Designing a small binder for a DUF695 domain-containing protein

The site on this DUF695 domain-containing protein from Bacteroidota posed a mixed chemical problem. Its strands offered backbone groups in need of hydrogen bonds and nonpolar side chains in need of cover, while the surrounding loops carried charges of both signs. An 85-residue minibinder had to accommodate all of these with a strand, its helices and the loops between them. None of the binders described here was made or assayed, and all structures and effects on binding are computed predictions.

Target sequence: MKIQNHWFEDGPILPIEFTRISSDNRVTLIIDKEAKPIRTLWALMNCTDIDEAKNSLIEREGVKKDSLIHFVNQKDNVTDEIQVEIQNWLKEKNIDSAIWTGLSFSAKTDNERPSVVKIIAHLNEIEHNERQLAEEYIRKAPRQIDTEYRRQIEKEFGWKPID

Starting binder: QEEEVVEDALRLLLELARRRGGRNVAVLFIFPSSYSGSPEARAAAVERARRRLSSDDEDDDDADALQMVFEALFAEWWEEQRRRQ

The predicted pose of the binder on its target:
């Protein structure tokens, strides 16, 4: 079940940025191939410690191509640049596979990468309660997630990382 | 209860990892931030995530709900780690 409740700070170096406006109007972190790659975080799970399969809760064929959930196995034949980087990292760490969630740009920004100006405008226009949650999300991201949009947002709103 | 929501999120993630094979799985949290919603909101997000994984519906609300499940798991682990430091 929970073998390690510990976050390691030496994850794969991946291009990530605060470029998705979520359905609840936070500005969230996604893989963004135009972003500068930075060191991410990771945790380890040992799947052999799970008790029993609650079989058939989620059918194999009912979970077909979900664009949110991504996997790569150390032995997979991958060609995507992101998956290659993660696979190289898996081999370095001697870890079997990786799982992560990956959302894309929001329909709120026409499924395209928003400029930081657009992100700042969005944060100025949402309701006070939404803005408080958006602030909390951004400020609680670990300090090592030092992205261009985060720095501009800090400059504009004073939202410094929470240690 | 928050412990139940975290347990459900972990079980969901482990089930997904098991379907791909392998014994040791790295969970990469590209979204290392916390979700501060109520326990009811967290439970609702877990339920919506389960529906999304068993459905062909790609509603953006359901995608963000699944992301919120993973954020809740990360937030719990990250904040506990920081407190122990």

Each round applied one or two mutations to the parent, meaning the best binder up to that point, and compared the variant with it.

With V25T and D61G installed in round 1, the design was predicted to be about as good a binder as the parent, which was kept. Binder V25, on the strand, had made a backbone hydrogen bond to target M45 and lain against C47, A98 and I99. Threonine, similarly sized and branched, kept that bond, exchanged C47 for side-chain contact with M45 and added a hydrogen bond to target S97. Position 61, in the third helix, only grazed target S23 before and after, so the pair seemed to disturb little.

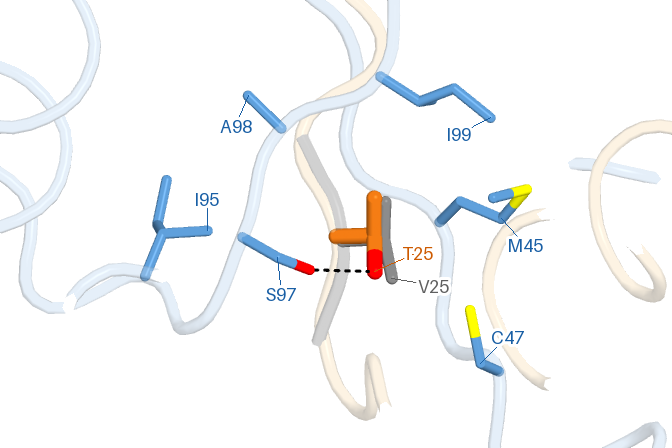
V25T near target M45, S97, A98 and I99, with the old side chain gray, the new one orange and target residues blue. Each close-up shows one of several predicted models, with close polar atoms joined by dashes; a bond that most other predictions lack is treated as absent in the text.

For predicted binding, L12F with L13D in round 2 was roughly neutral, and the parent stayed. In the first helix, L12 had only brushed target I58, whereas L13 had covered target M45 and I99. Neither replacement held a steady contact. The binder shifted, and its R52 and D57 gained hydrogen bonds involving target K65, which may have offset the lost nonpolar packing.

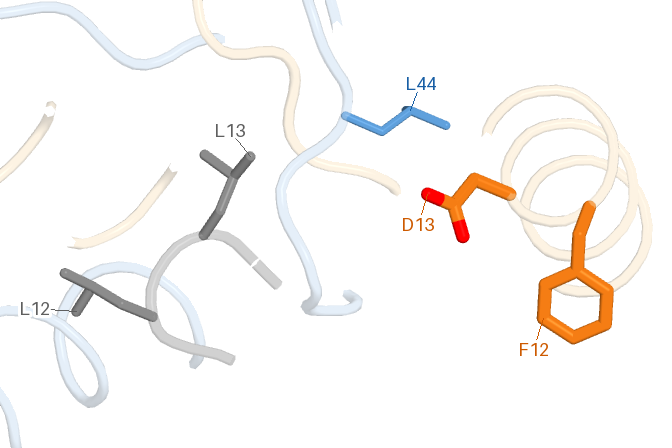
L12F and L13D near target L44, with the old binder laid onto the new pose.

In round 3, the affinity of the E15D and W77M variant was estimated to be higher than the parent's, and both mutations were carried forward. Binder E15 had lacked a steady partner, but the shorter aspartate rested against target S56. In the third helix, W77 had touched target N5, W7 and A43; methionine kept the first two and reached I3, as did binder F74. A flexible side chain may have fitted the target's N-terminal loop better than a rigid ring, although either mutation could have supplied the gain.

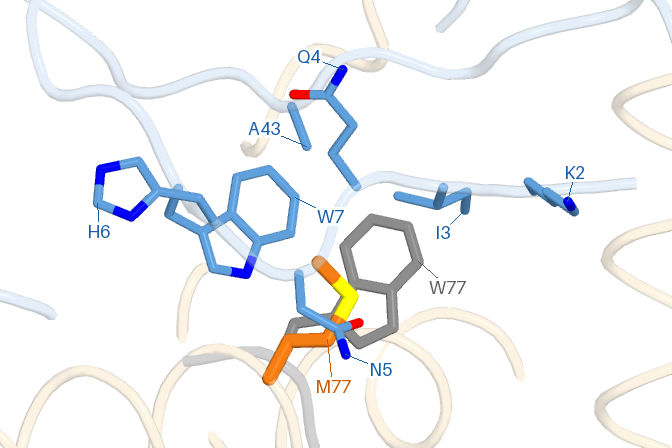
W77M beside target I3, N5, W7 and A43.

Per the model, L28P with A63K in round 4 probably impaired recognition of the target. Binder L28 had sat among target P12, I86, W89, A98 and W100 and made a backbone hydrogen bond to I99. Proline, which has no amide hydrogen and suits strands poorly, lost that bond and kept only P12 and W100. Lysine at 63 leaned on target L68 and L103 more than alanine had. The damaged strand was the likelier cause, and the pair was dropped.

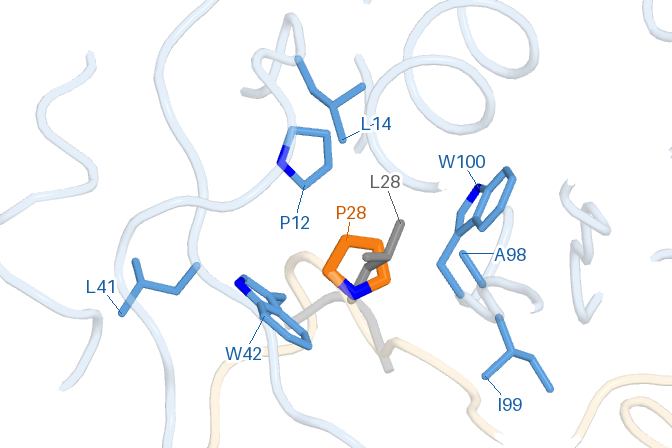
L28P among target P12, A98, I99 and W100.

After R20F in round 5, the modelled complex held together about as well as before, and the parent was retained. Arginine and phenylalanine at this first-helix position both lay against target F71. The contact apparently did not depend on charge, and an aromatic ring brought no clear advantage.

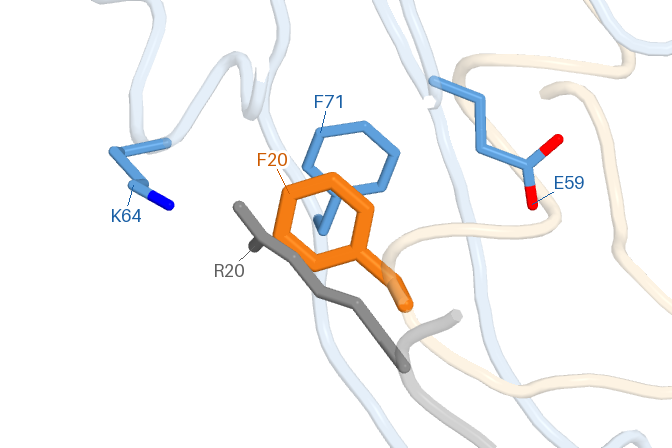
R20F near target E59, K64 and F71.

With L12A and L14I installed in round 6, the design was expected to be an inferior binder and was set aside. Alanine at 12 settled against target I58, where leucine had only skimmed I69. Isoleucine at 14 kept leucine's contacts with target M45 and C47 and added I99. Elsewhere, however, binder L10, F31 and F74 lost target M1, Y137 and I3, respectively. The local gains did not explain the decline, which may have reflected these more scattered losses.

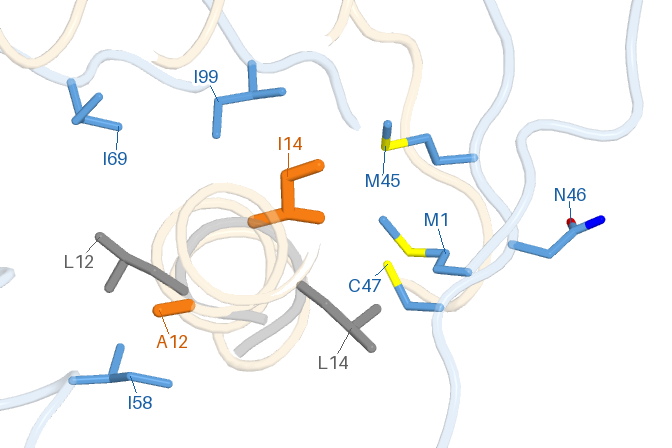
L12A and L14I near target M45, C47, I58 and I99.

For binding to the target, A17L with R52Q in round 7 was computed to be detrimental, so neither was kept. The larger residue at 17 reached target M45, C47 and I99, but binder L14 and V25 lost packing against M45, and binder L13 lost I99. Leucine may have displaced its neighbours from an already occupied patch. Position 52, in the second helix, made only glancing contact in either form, though losing its charge could also have mattered.

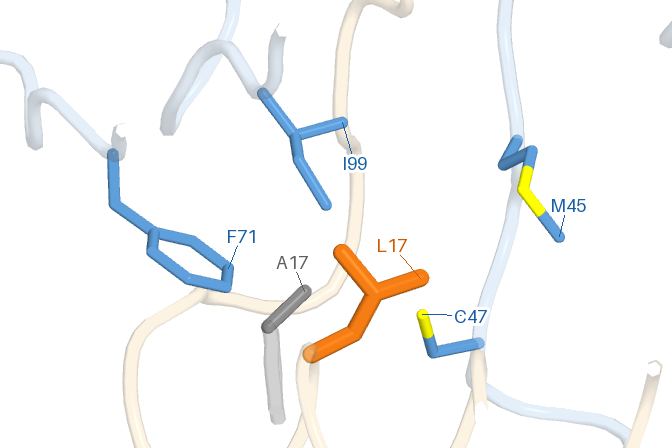
A17L beside target M45, C47, F71 and I99.

The affinity of round 8's L14A and P32E variant was estimated to be lower than that of the parent, which remained in place. Alanine at 14 gave up target M45 and C47 and touched M1 and I50 instead. In the loop after the binder's strand, P32 had rested on target A141 and P142, and glutamate kept only P142. Both reduced nonpolar cover and a more flexible loop were plausible causes.

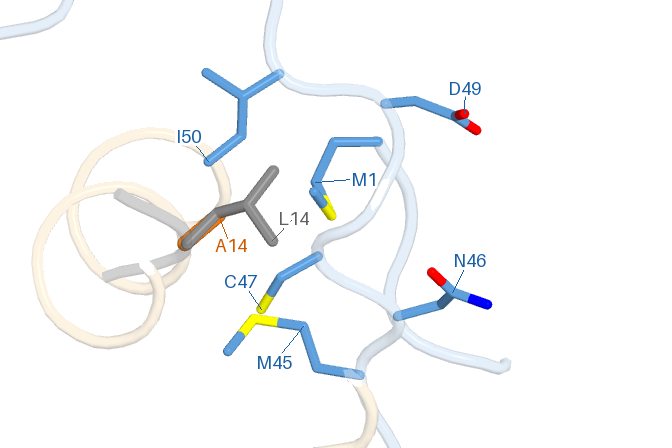
L14A near target M1, M45, C47 and I50.

Per the model, L16I in round 9 probably enhanced recognition of the target, and the variant became the parent. Leucine at this first-helix position had touched only target I69, while isoleucine reached I69, F71 and I99. As the sole mutation, it could take the credit. The two side chains are isomers, so moving the branch closer to the backbone presumably gave a better fit to this nonpolar patch.

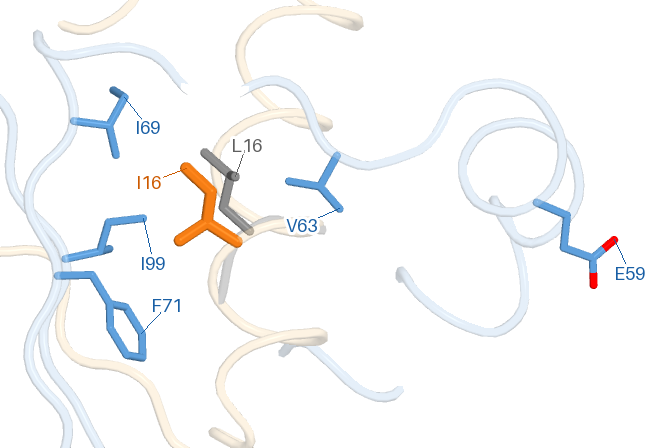
L16I beside target I69, F71 and I99.

Owing to V25M and L66R in round 10, the predicted complex weakened, and the pair was discarded. Methionine kept the backbone bond to target M45 and reached F71 and S97, but left C47. In the third helix, arginine exchanged packing on target L68 for a salt bridge with target D66. The binder moved, and its L13 and I16 lost target I69 while its L14 lost M45. The longer side chains may have made their new contacts at the first helix's expense.

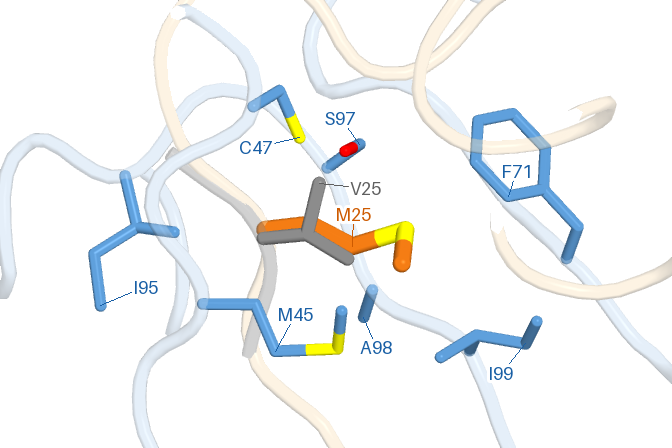
V25M among target M45, C47, F71, S97 and I99.

With F31D and M68W installed in round 11, the design was predicted to be a superior binder and replaced the parent. Aspartate at loop position 31 kept contact with target L29 but gave up I145. Tryptophan at 68, in the third helix, spread across target D24 and R26, where methionine had met only R26. A broad ring can lie well along arginine, and binder V25, V27 and F29 also gained packing. Either might have contributed, but the two mutations were not tried separately.

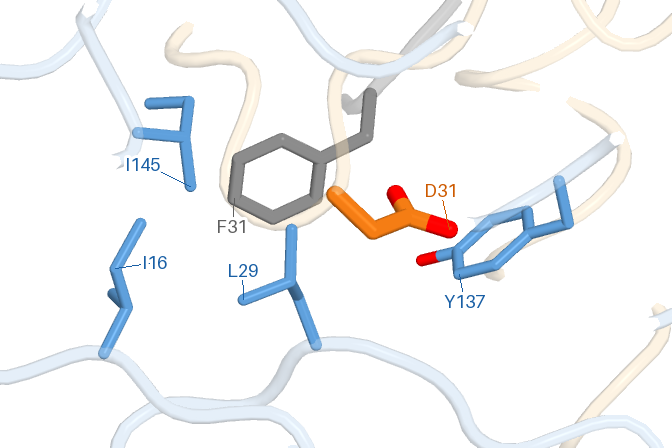
F31D near target L29, Y137 and I145.

For predicted binding, V27L with P32Q in round 12 was strongly detrimental, and the parent stood. Leucine at strand position 27 kept the backbone bond to target A43 and the packing on M45, but lost I99. Glutamine at 32 left target P142, though it reached T40 and hydrogen bonded to the backbone of L41. Further along the loop, binder S34 lost its backbone bond to target K140, suggesting that proline had helped hold the loop in shape.

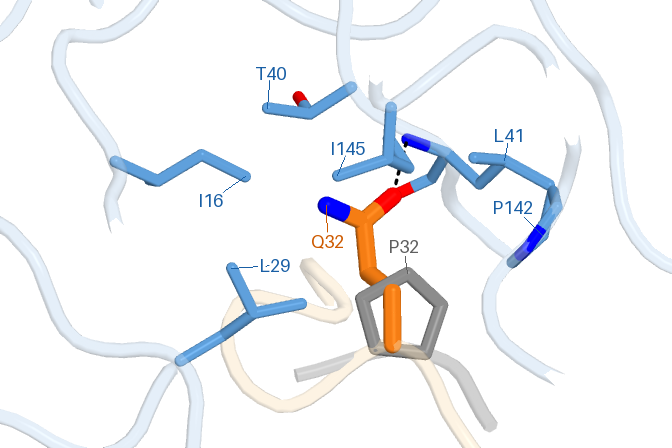
P32Q near target T40, L41, P142 and I145.

In round 13, the R23K variant's affinity was estimated to be far lower than the parent's, and arginine was retained. Both residues, just ahead of the binder's strand, made a backbone bond to target C47 and touched T48, but lysine lacked the hydrogen bond to target D96. Positive charge alone was apparently insufficient, although one lost bond hardly accounted for so large a drop.

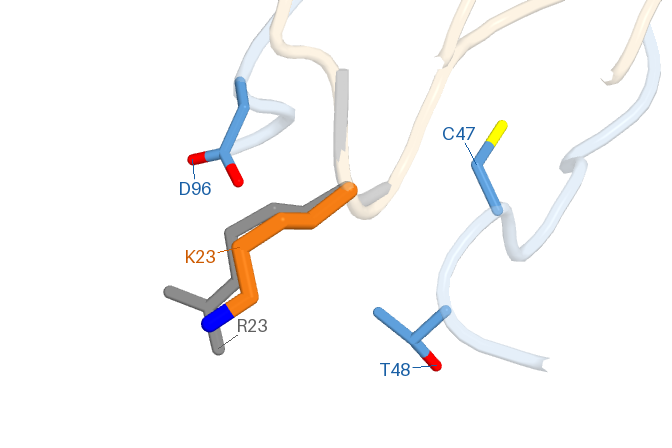
R23K beside target C47, T48 and D96.

Per the model, L53I with W68R in round 14 probably impaired recognition severely, and both were rejected. Binder L53, in the second helix, had packed against target V63 and D66 and made a backbone bond to K64; isoleucine held none of these. Arginine at 68 formed a salt bridge with target D24 but put its positive charge near target R26. The detached helix position and the repulsion could each have been costly.

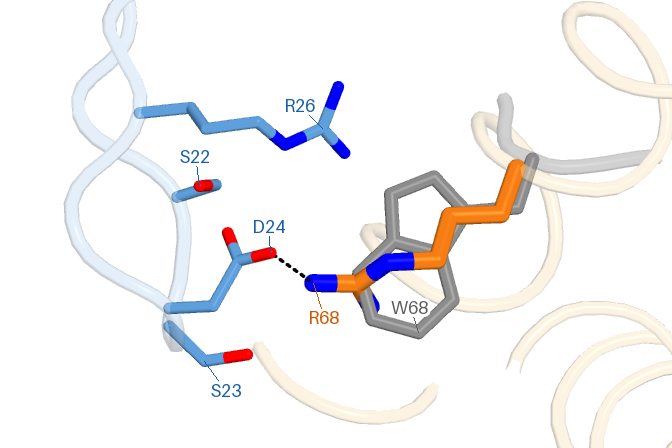
W68R near target D24 and R26.

Owing to P32Q and Q81E in round 15, the modelled complex weakened greatly, leaving the parent unchanged. This time glutamine at 32 touched target L29 and P142 but lost L41 and I145, and the bond between binder S34 and target K140 again disappeared. Glutamate at 81, in the third helix, lost the packing on target W7. The repeated loss in the loop pointed toward a need for proline, though every substitution at 32 had come with a second mutation.

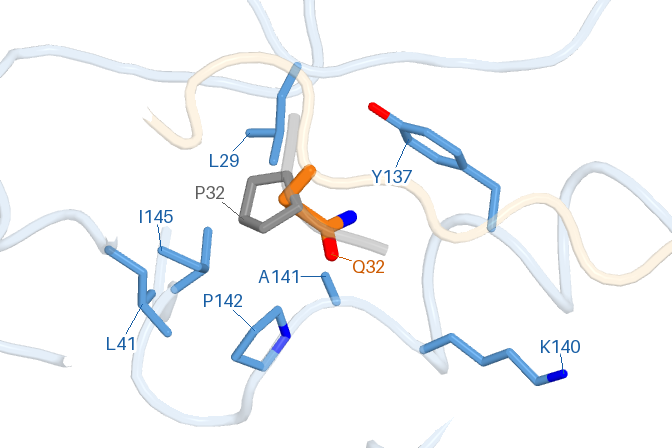
P32Q near target L29, L41, P142 and I145.

With N24D and R84Q installed in round 16, the design was expected to be a far inferior binder and was not adopted. Binder N24, at the start of the strand, had hydrogen bonded with target D96. Aspartate made backbone bonds to target D96 and S97, but neighbouring binder V25 lost target C47 and F71. Placing one carboxylate near another may have been unfavorable. Position 84 lost only a faint contact with target N5, and the contacts did not fully explain the size of the decline.

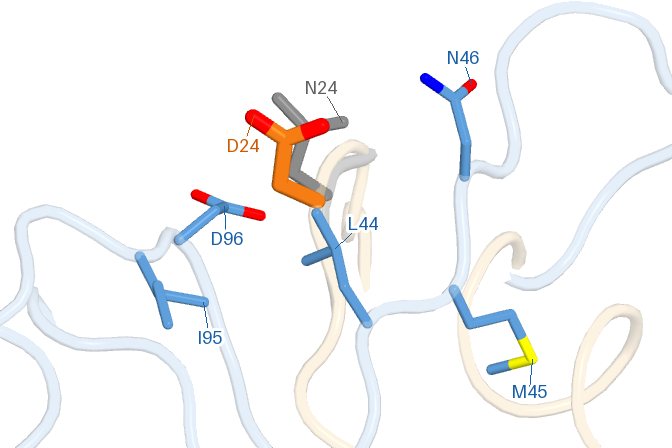
N24D near target M45, I95 and D96.

The best design was therefore the one from round 11, carrying E15D, L16I, F31D, M68W and W77M. It was predicted to bind far better than the starting binder, with a confidently modelled interface.

Final binder: QEEEVVEDALRLLLDIARRRGGRNVAVLFIDPSSYSGSPEARAAAVERARRRLSSDDEDDDDADALQWVFEALFAEMWEEQRRRQ

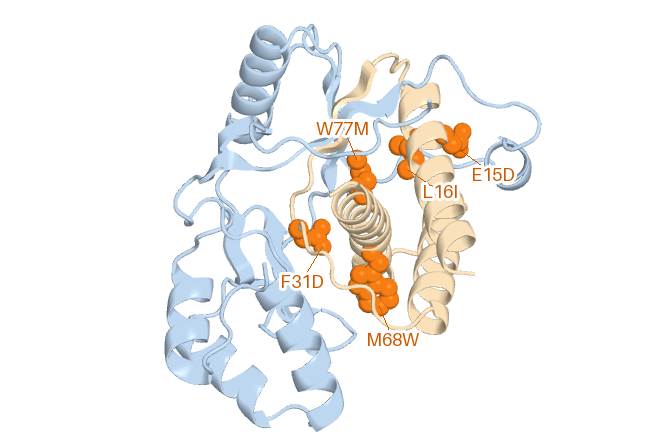
The final complex, with the target pale blue, the binder pale orange and side chains that differ from the start as orange spheres.

The predictions favored an interface built on binder residues 23 to 29, whose backbone paired with the target along L41 to C47 and D96 to I99. They favored arginine at binder position 23, neutral asparagine at 24, compact branched side chains at 25 and 27, and leucine at 28 against target W89 and W100. On the first helix, isoleucine at 16 suited target I69 and I99, with leucine at 14 and alanine at 17 beside it, while positions 13 and 20 appeared more tolerant. Further out, the preferred binder had proline at 32, leucine at 53 and 66, tryptophan at 68 over target D24 and R26, and methionine at 77 against target W7.

The predictions argued against lysine at binder position 23, proline within the strand, extra bulk at 17 or 25, and like charges beside target R26 or D96. Apart from the results at positions 16, 20 and 23, these preferences rested on paired mutations and were correspondingly less certain.